# A minibinder against a Burkholderiaceae GGDEF domain-containing protein

The target was a GGDEF domain-containing protein from Burkholderiaceae.

Target sequence: GVGAVAGWPRMSCAAPRPITMMIDVDHFKAYNDHYGHPDGDAALQAVARCIQANLRRPGDLAARYGGEEFCVVLPGSDLDSANVVAETIRRAILVLNIPHARSASTALTVSIGAASGTPASSGEPRAATLTKAADAQLYRAKTSGRNRTMP

Starting binder sequence: MSRRERFRYLMDGKGSDEEFLEFMLDFLQNELGMDEEEAKRLMKKGSENPNVAYAVQFLVDEYLDMIESSSFSEEEKERIRRFFRDLLLSLLQ

In silico complex, binder last:
């Protein structure tokens, strides 16, 4: 019958906001310029699989956000735990050992920003609030030298 | 009552389980563009695992807040719909 899915636990509206991570592939334009777009697409697929493989808890989510960016949402984590996950992902991508001739590290790397979602302010639009704080941390990772997690 | 207000009412447990199910199946299919099989599989996973149920409820609430509190072009709305759909579908892997 129609009521077969009865008993979903209900989330409190006051529950803490989850941690979001934004992940960006370092020097990806240079990668495509050197290896070609089909190799770039294969690299992004490998990164995507690696991210998913390192999200082991039920309810952890990942999706491609843009051309070389990925978003991860960790509903049950605090920032410290999320940073451990982020570092695990960053190192796992290094272990893939995908060559990148135009990178100083000679291997394909990612930069990661993690943060709590920003609560809506009274009277302000909430455009892109899911990712905004994590994007700011990602920018810091990139401007601090890439191949790292911020904070 | 806005859709977000209705969703939060249901999420607080103030509606029936049937009302919640009907809202969710309609939303997943007609707003986010999941096919019927995907939507039903996701609802089943949520009934089996509280962490999945909480993740889905969080994302639906975020989506509704984002779409209803901001002026987006139709192109931007479609990009947001696709992103949230992809996040939710990652739970089916």
């Amino acid at each position: 019958g129609v009521g077969a899915v009865a008993g979903w636990p209900r989330m409190s509206c006051a529950a803490p906001r989850p941690i979001t991570m934004m992940i960006d592939v370092d020097h990806f334009k240079a990668y495509n310029d050197h290896y070609g777009h089909p190799d770039g697409d294969a690299a992004l697929q490998a990164v995507a699989r690696c991210i998913q493989a390192n999200l082991r808890r039920p309810g952890d989510l990942a999706a491609r956000y843009g051309g070389e960016e990925f978003c991860v949402v960790l509903p049950g984590s605090d920032l410290d735990s999320a940073n451990v996950v982020a570092e695990t992902i960053r190192r796992a991508i290094l272990v893939l050992n995908i060559p990148h001739a135009r990178s100083a590290s000679t291997a394909l790397t990612v930069s990661i920003g993690a943060a709590s979602g920003t609560p809506a302010s009274s009277g302000e639009p909430r455009a892109a609030t899911l990712t905004k704080a994590a994007d700011a941390q990602l920018y810091r990772a990139k401007t601090s030298g890439r191949n790292r997690t911020m904070p | 009552m806005s859709r977000r207000e209705r969703f939060r009412y249901l999420m607080d447990g103030k509606g029936s389980d049937e009302e919640f199910l009907e809202f969710m199946l309609d939303f997943l299919q007609n707003e986010l563009g999941m096919d019927e099989e995907e939507a039903k599989r996701l609802m089943k996973k949520g009934s089996e695992n509280p962490n999945v149920a909480y993740a889905v409820q969080f994302l639906v609430d975020e989506y509704l807040d984002m779409i209803e509190s901001s002026s987006f072009s139709e192109e931007e709305k479609e990009r947001i719909r696709r992103f949230f759909r992809d996040l939710l579908l990652s739970l089916l892997q």

All structures and binding effects described here were predicted by computation, not measured in a laboratory.

## Helix 4 and the target's arginines

Mutating the binder's arginine 8 to glycine and glutamate 62 to arginine was predicted to diminish binding greatly. Arg8, in helix 1, had rested on the target's Cys13, while Glu62, in helix 4, had formed salt bridges with the target's Arg17 and Arg126. The variant could not be placed reliably on the target and was dropped. Charge repulsion was a plausible cause, though glycine may also have weakened helix 1.

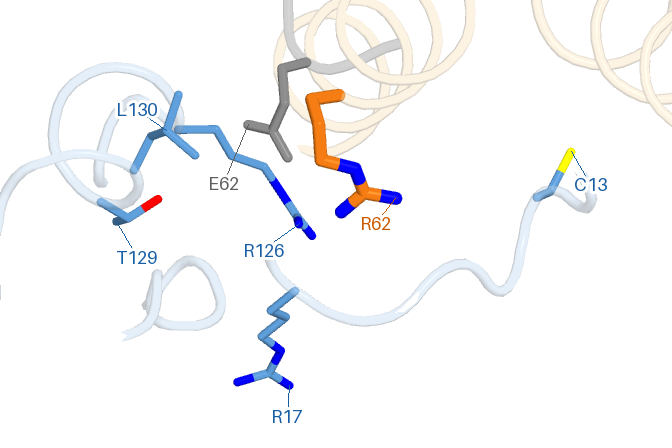
Glutamate 62 to arginine near the target's Arg17 and Arg126, with the old side chain gray, the new one orange and target residues blue. The close-ups each come from a single predicted structure, whose polar contacts are dashed; the text counts only contacts that most of the models share.

Asparagine 51 to arginine, with phenylalanine 72 to methionine, came out ahead in the prediction and became the parent sequence. Asn51 had only grazed the target's Pro58 and Gly59. Arginine reached further, forming a salt bridge with the target's Asp60 and hydrogen bonds to its backbone at Pro58 and Pro75, despite lying against the like-charged Arg57. Loop residue 72 lost its contact with the target's Ala127, so Arg51 seemed the likelier contributor, although the pair was not separated.

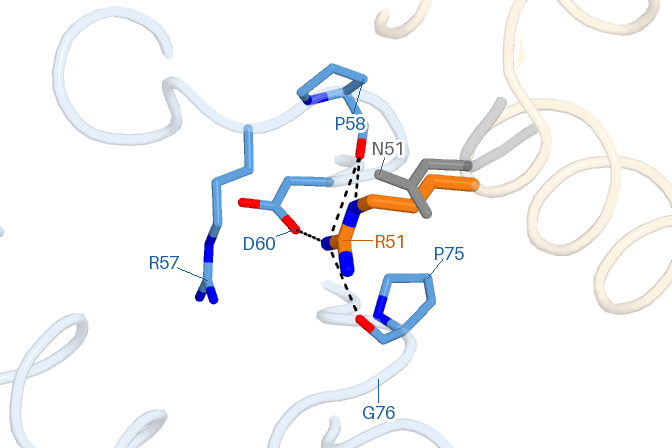
Asparagine 51 to arginine, with the target's Arg57, Pro58, Asp60 and Pro75.

A variant combining aspartate 65 to lysine and aspartate 86 to tryptophan was expected to reduce affinity and was set aside. Lysine still lay against the target's Arg126, but put a positive charge near both it and Arg17. In helix 5, Trp86 leaned on the target's Arg64, where aspartate had merely skimmed Ala62 and Ala63. Either repulsion or the added bulk could have been responsible.

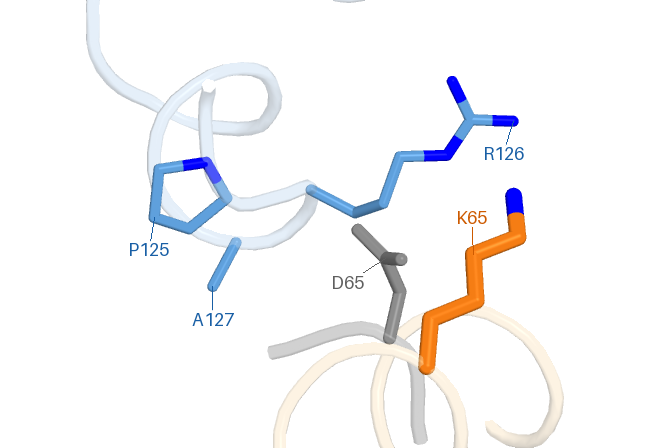
Aspartate 65 to lysine, with the target's Pro125, Arg126 and Ala127.

## The aromatic contacts and the target's Pro58 loop

Phenylalanine 83 to tyrosine, on its own, fell far behind in the prediction. Phe83 in helix 5 had nestled against the target's Ala63, Tyr65 and Cys71. Tyrosine lost Ala63, and the binder's Phe84, Leu87 and Ser90 lost packing against the target's Leu130, Leu61 and Ala62, respectively. New contacts from helix 1 to the target's Cys13 did not compensate. The hydroxyl probably fitted poorly in this largely nonpolar site and displaced the helix, so phenylalanine stayed.

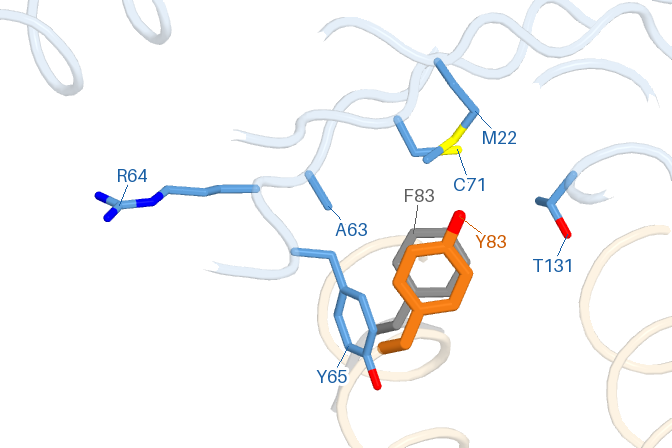
Phenylalanine 83 to tyrosine among the target's Ala63, Tyr65 and Cys71.

A large loss of affinity was expected from phenylalanine 20 to tyrosine with glutamate 62 to leucine, and neither was kept. Phe20 in helix 2 had lain against the target's Trp8 and Arg10, whereas Glu62 only brushed the target's Arg17 and Leu130 in this parent sequence. No dependable bound arrangement emerged, leaving it unclear whether the added hydroxyl or the lost charge mattered more.

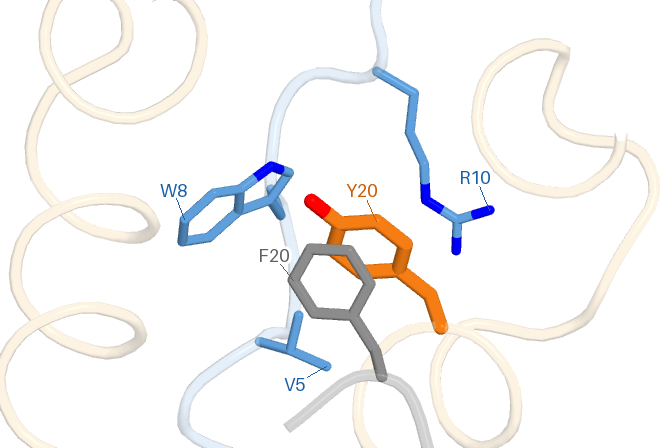
Phenylalanine 20 to tyrosine, with the target's Val5, Trp8 and Arg10.

Changing arginine 51 to tyrosine was predicted to diminish binding. The ring touched the target's Gly76 but reproduced neither the Asp60 salt bridge nor the backbone hydrogen bonds. This suggested that the loop preferred a long, positively charged hydrogen-bond donor to aromatic bulk, and Arg51 remained.

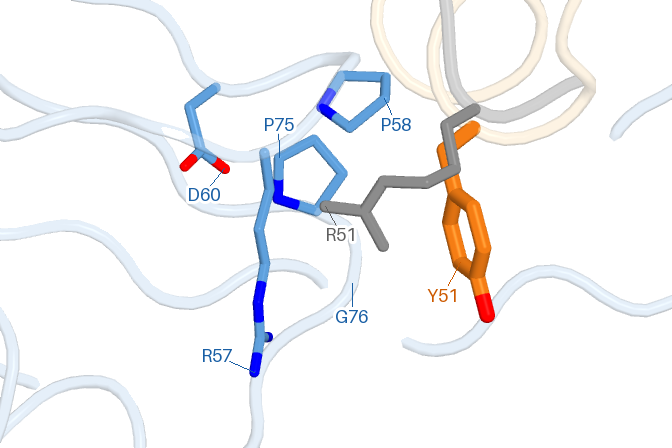
Arginine 51 to tyrosine, with the target's Pro58, Asp60, Pro75 and Gly76.

Methionine 43 to alanine with alanine 55 to valine left predicted binding about level, and the parent sequence stood. Residue 43 in helix 3 stopped packing against the target's Trp8 but kept its hydrogen bond there, which used the binder's backbone. Val55 extended its reach from the target's Gly59 to Leu61 and Pro75, while the binder's Arg51 traded its polar bonds for packing. The gains and losses may have cancelled.

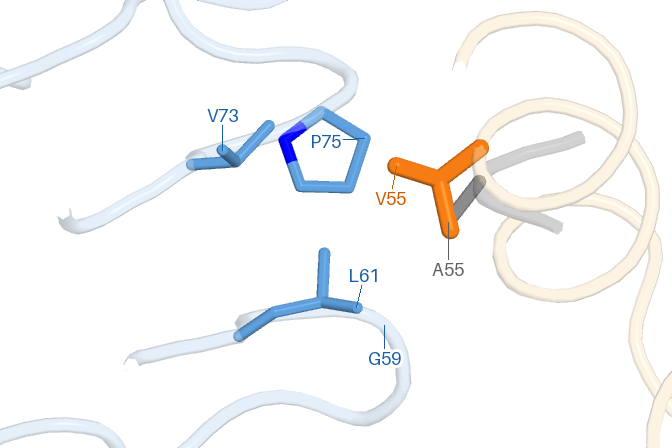
Alanine 55 to valine, with the target's Gly59, Leu61, Val73 and Pro75.

## Around the target's Arg126 and Thr129

Methionine 66 to glutamate was predicted to boost binding, and this variant became the parent sequence. Methionine in helix 4 had simply rested on the target's Ala127. Glutamate hydrogen-bonded to the target's backbone at Ala128, Thr129 and Leu130, where a loop turns into a helix. The first turn of a helix exposes amide groups and carries a partial positive charge, so the carboxylate probably acted as a cap. The binder's Phe83 also gained contact with the target's Thr131.

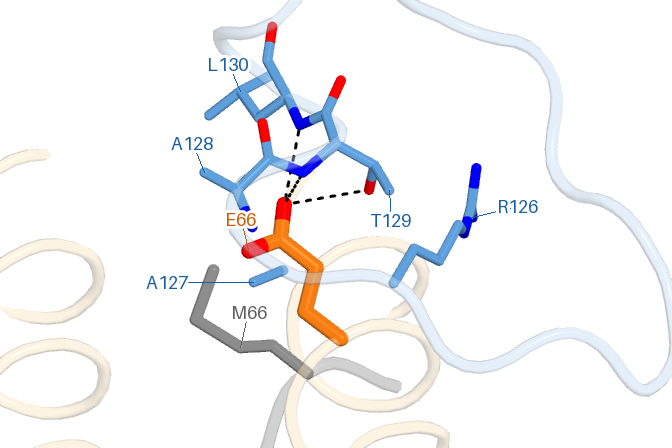
Methionine 66 to glutamate beside the target's Ala127, Ala128, Thr129 and Leu130.

Next door, aspartate 65 to asparagine made no appreciable difference to expected affinity and was not retained. The salt bridge to the target's Arg126 gave way to hydrogen bonds with Arg126 and Thr129, so a neutral polar group apparently served as well.

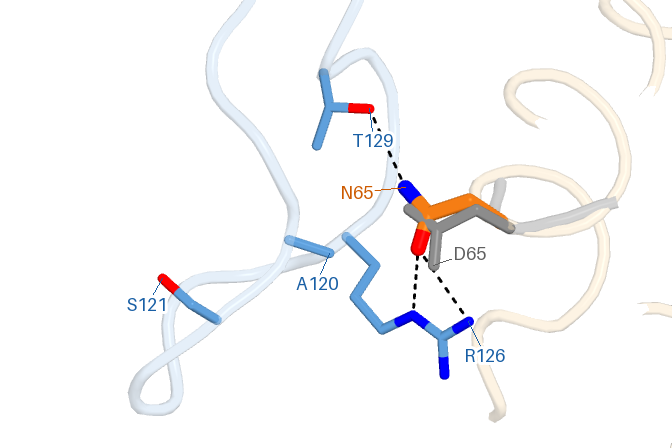
Aspartate 65 to asparagine, with the target's Arg126 and Thr129.

Pairing aspartate 65 to asparagine with lysine 45 to methionine also tied with the parent sequence in the prediction, and was not adopted. Residue 45 in helix 3 had no lasting target contact in either form. In place of the salt bridge, Asn65 hydrogen-bonded to the target's Thr129 and the backbone of Arg126, and touched Ala120 and Pro125, without evident benefit.

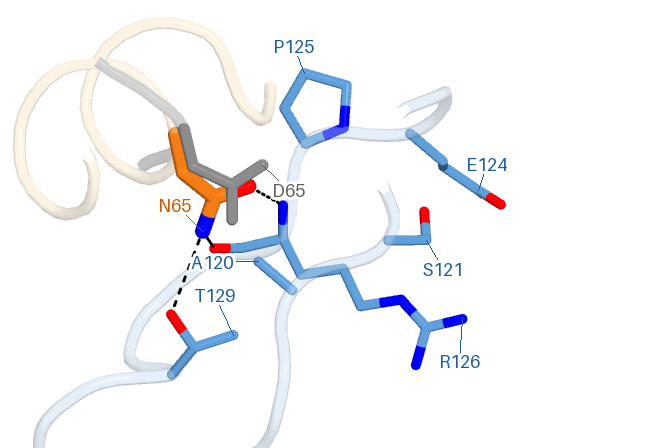
Aspartate 65 to asparagine, with the target's Ala120, Pro125, Arg126 and Thr129.

## The target's N-terminal loop and its surroundings

Predicted binding held steady with aspartate 12 to asparagine, so the parent sequence was kept. This helix 1 residue went from having no persistent contact to grazing the target's Met11, and was probably too peripheral for its charge to matter.

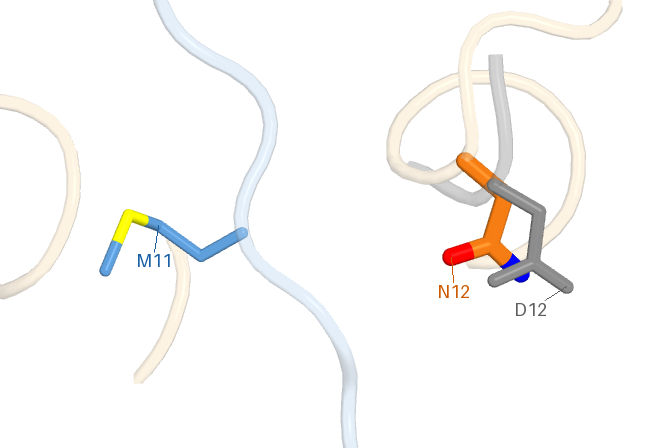
Aspartate 12 to asparagine near the target's Met11.

Lysine 40 to glutamate was likewise neutral in the prediction and was left behind. Neither side chain engaged the target from this helix 3 position, which likely explained why a charge reversal was tolerated.

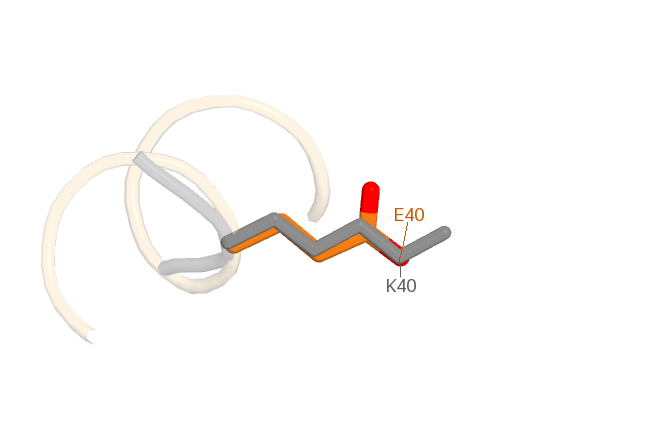
Lysine 40 to glutamate, with no target residue near enough to be drawn.

With tyrosine 54 to glutamate, expected affinity hardly moved, and tyrosine was retained. The ring had lain on the target's Met11, whereas glutamate only skimmed Pro9. The binder's Leu10 and Gln57 also lost hydrogen bonds to this loop, while Asp17 gained contact with the target's Val5. The contacts did not readily explain why the losses cost so little.

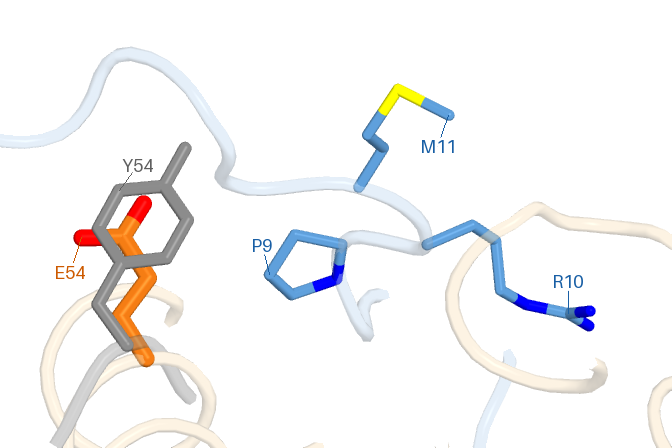
Tyrosine 54 to glutamate, with the target's Pro9, Arg10 and Met11.

Methionine 11 to leucine together with glutamine 57 to aspartate came out roughly even in the prediction, leaving the parent sequence in place. The binder's Leu11 preserved the nonpolar contact with the target's Met11. The shorter Asp57 gave up hydrogen bonds to the target's backbone at Pro9 and Met11, along with packing on Arg10, but formed a hydrogen bond to Trp8. This loop seemed to accept more than one bonding pattern.

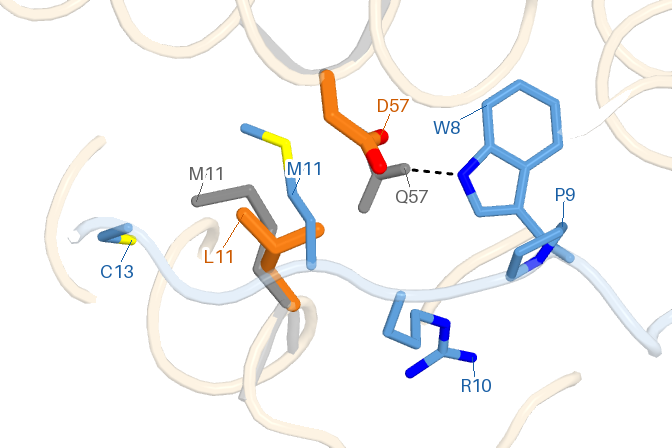
Glutamine 57 to aspartate and methionine 11 to leucine along the target's loop from Trp8 to Cys13.

## The target's Leu130 and neighboring strands

The variant with arginine 8 to alanine and glutamate 62 to methionine came out behind in the prediction and was discarded. Residue 8 had no stable contact before or after. Glu62 had by now made a salt bridge to the target's Arg17 and hydrogen bonds to Thr129 and the Leu130 backbone, whereas methionine kept only the packing on Leu130. The binder's Glu66 also lost its bond to Leu130. Losing the carboxylate was the likelier cause, consistent with the earlier replacements at 62, though none was tested alone.

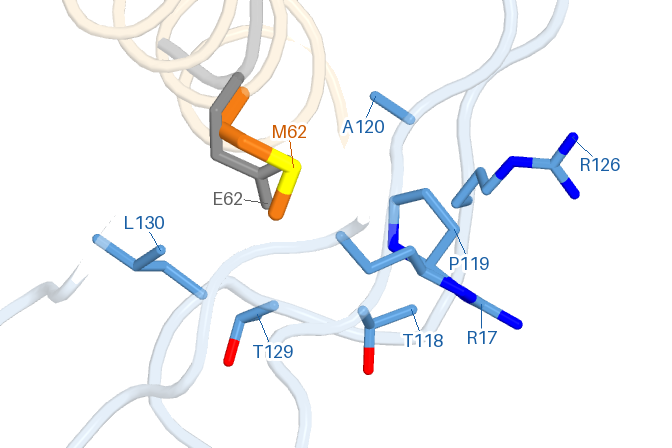
Glutamate 62 to methionine, with the target's Arg17, Thr129 and Leu130.

Lysine 44 to leucine with leucine 87 to tyrosine was expected to reduce affinity sharply, and the parent sequence stayed. Lys44 had scarcely touched the target's Val5, but Leu87 had sat against the target's strand at Leu61, Ala62 and Ala63. The variant had no trustworthy placement, perhaps because a large, polar-tipped ring could not fit against that strand.

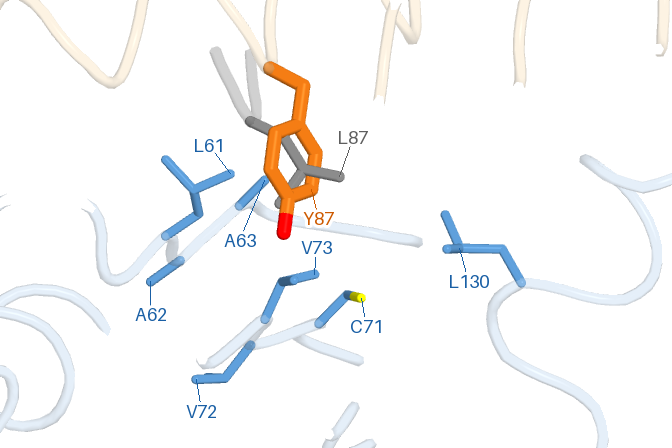
Leucine 87 to tyrosine, with the target's Leu61, Ala62, Ala63 and Val73.

Aspartate 65 to serine plus serine 70 to glutamine brought no real change in predicted binding and was not carried forward. Ser65 only brushed the target's Arg126, and the binder's Glu62 lost hold of the target's Leu130, while loop residue 70 stayed out of contact. As with asparagine, the salt bridge at 65 appeared dispensable.

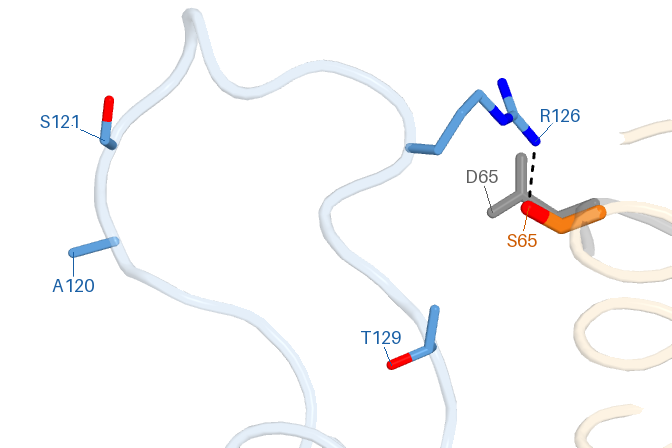
Aspartate 65 to serine, with the target's Arg126 and Thr129.

Methionine 43 to phenylalanine with leucine 87 to isoleucine was predicted to diminish binding substantially and was not kept. Phe43 retained the contacts with the target's Trp8 and added Val5. Ile87 touched the same strand residues as leucine, though the binder's Phe83 lost the target's Thr131. These contacts did little to explain so large a drop. Isoleucine's branching near the backbone might have disturbed helix 5, but the bulk of Phe43 could equally have been responsible.

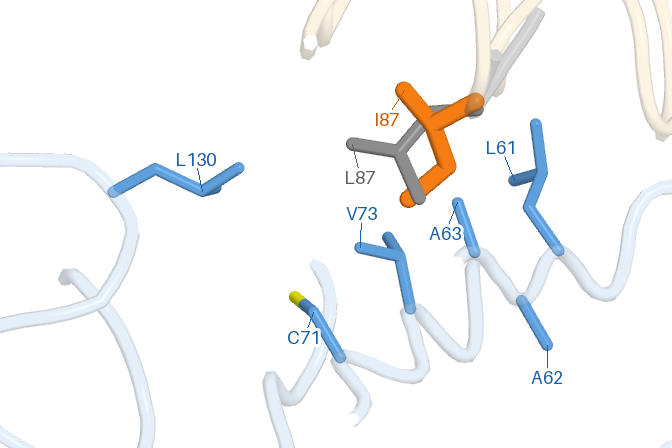
Leucine 87 to isoleucine, with the target's Leu61, Ala62, Ala63 and Leu130.

## What the target wanted from a binder

The best design carried asparagine 51 to arginine, phenylalanine 72 to methionine and methionine 66 to glutamate. It came out far ahead of the start in the prediction, with a confidently modelled interface.

Final binder sequence: MSRRERFRYLMDGKGSDEEFLEFMLDFLQNELGMDEEEAKRLMKKGSENPRVAYAVQFLVDEYLDEIESSSMSEEEKERIRRFFRDLLLSLLQ

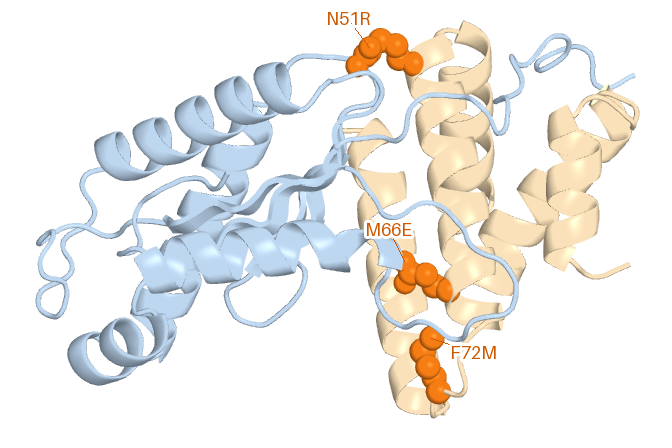
The final complex, with the target pale blue, the binder pale orange and the side chains that differ from the start as orange spheres.

On helix 4, the predictions favored glutamate at 66 for the backbone at the start of the target's helix, and arginine at 51 for the backbone at the target's Pro58 and Pro75. Paired mutations also pointed to glutamate at 62, facing the target's Arg17 and Thr129. Position 65 accepted aspartate, asparagine or serine, but variants placing a positive charge at 62 or 65 fared worse.

The predictions also favored keeping the nonpolar side chains on the target's strands, with phenylalanine at 83 and, less certainly, leucine at 87. Phe20 against the target's Trp8 and Arg10 appeared worth keeping too. Tyrosine was a residue to avoid at 51 and 83, and was suspect at 20 and 87, where it was only tried alongside another mutation. Binder positions 11, 54 and 57 tolerated the replacements tried, as did the peripheral positions 12, 40, 45 and 70.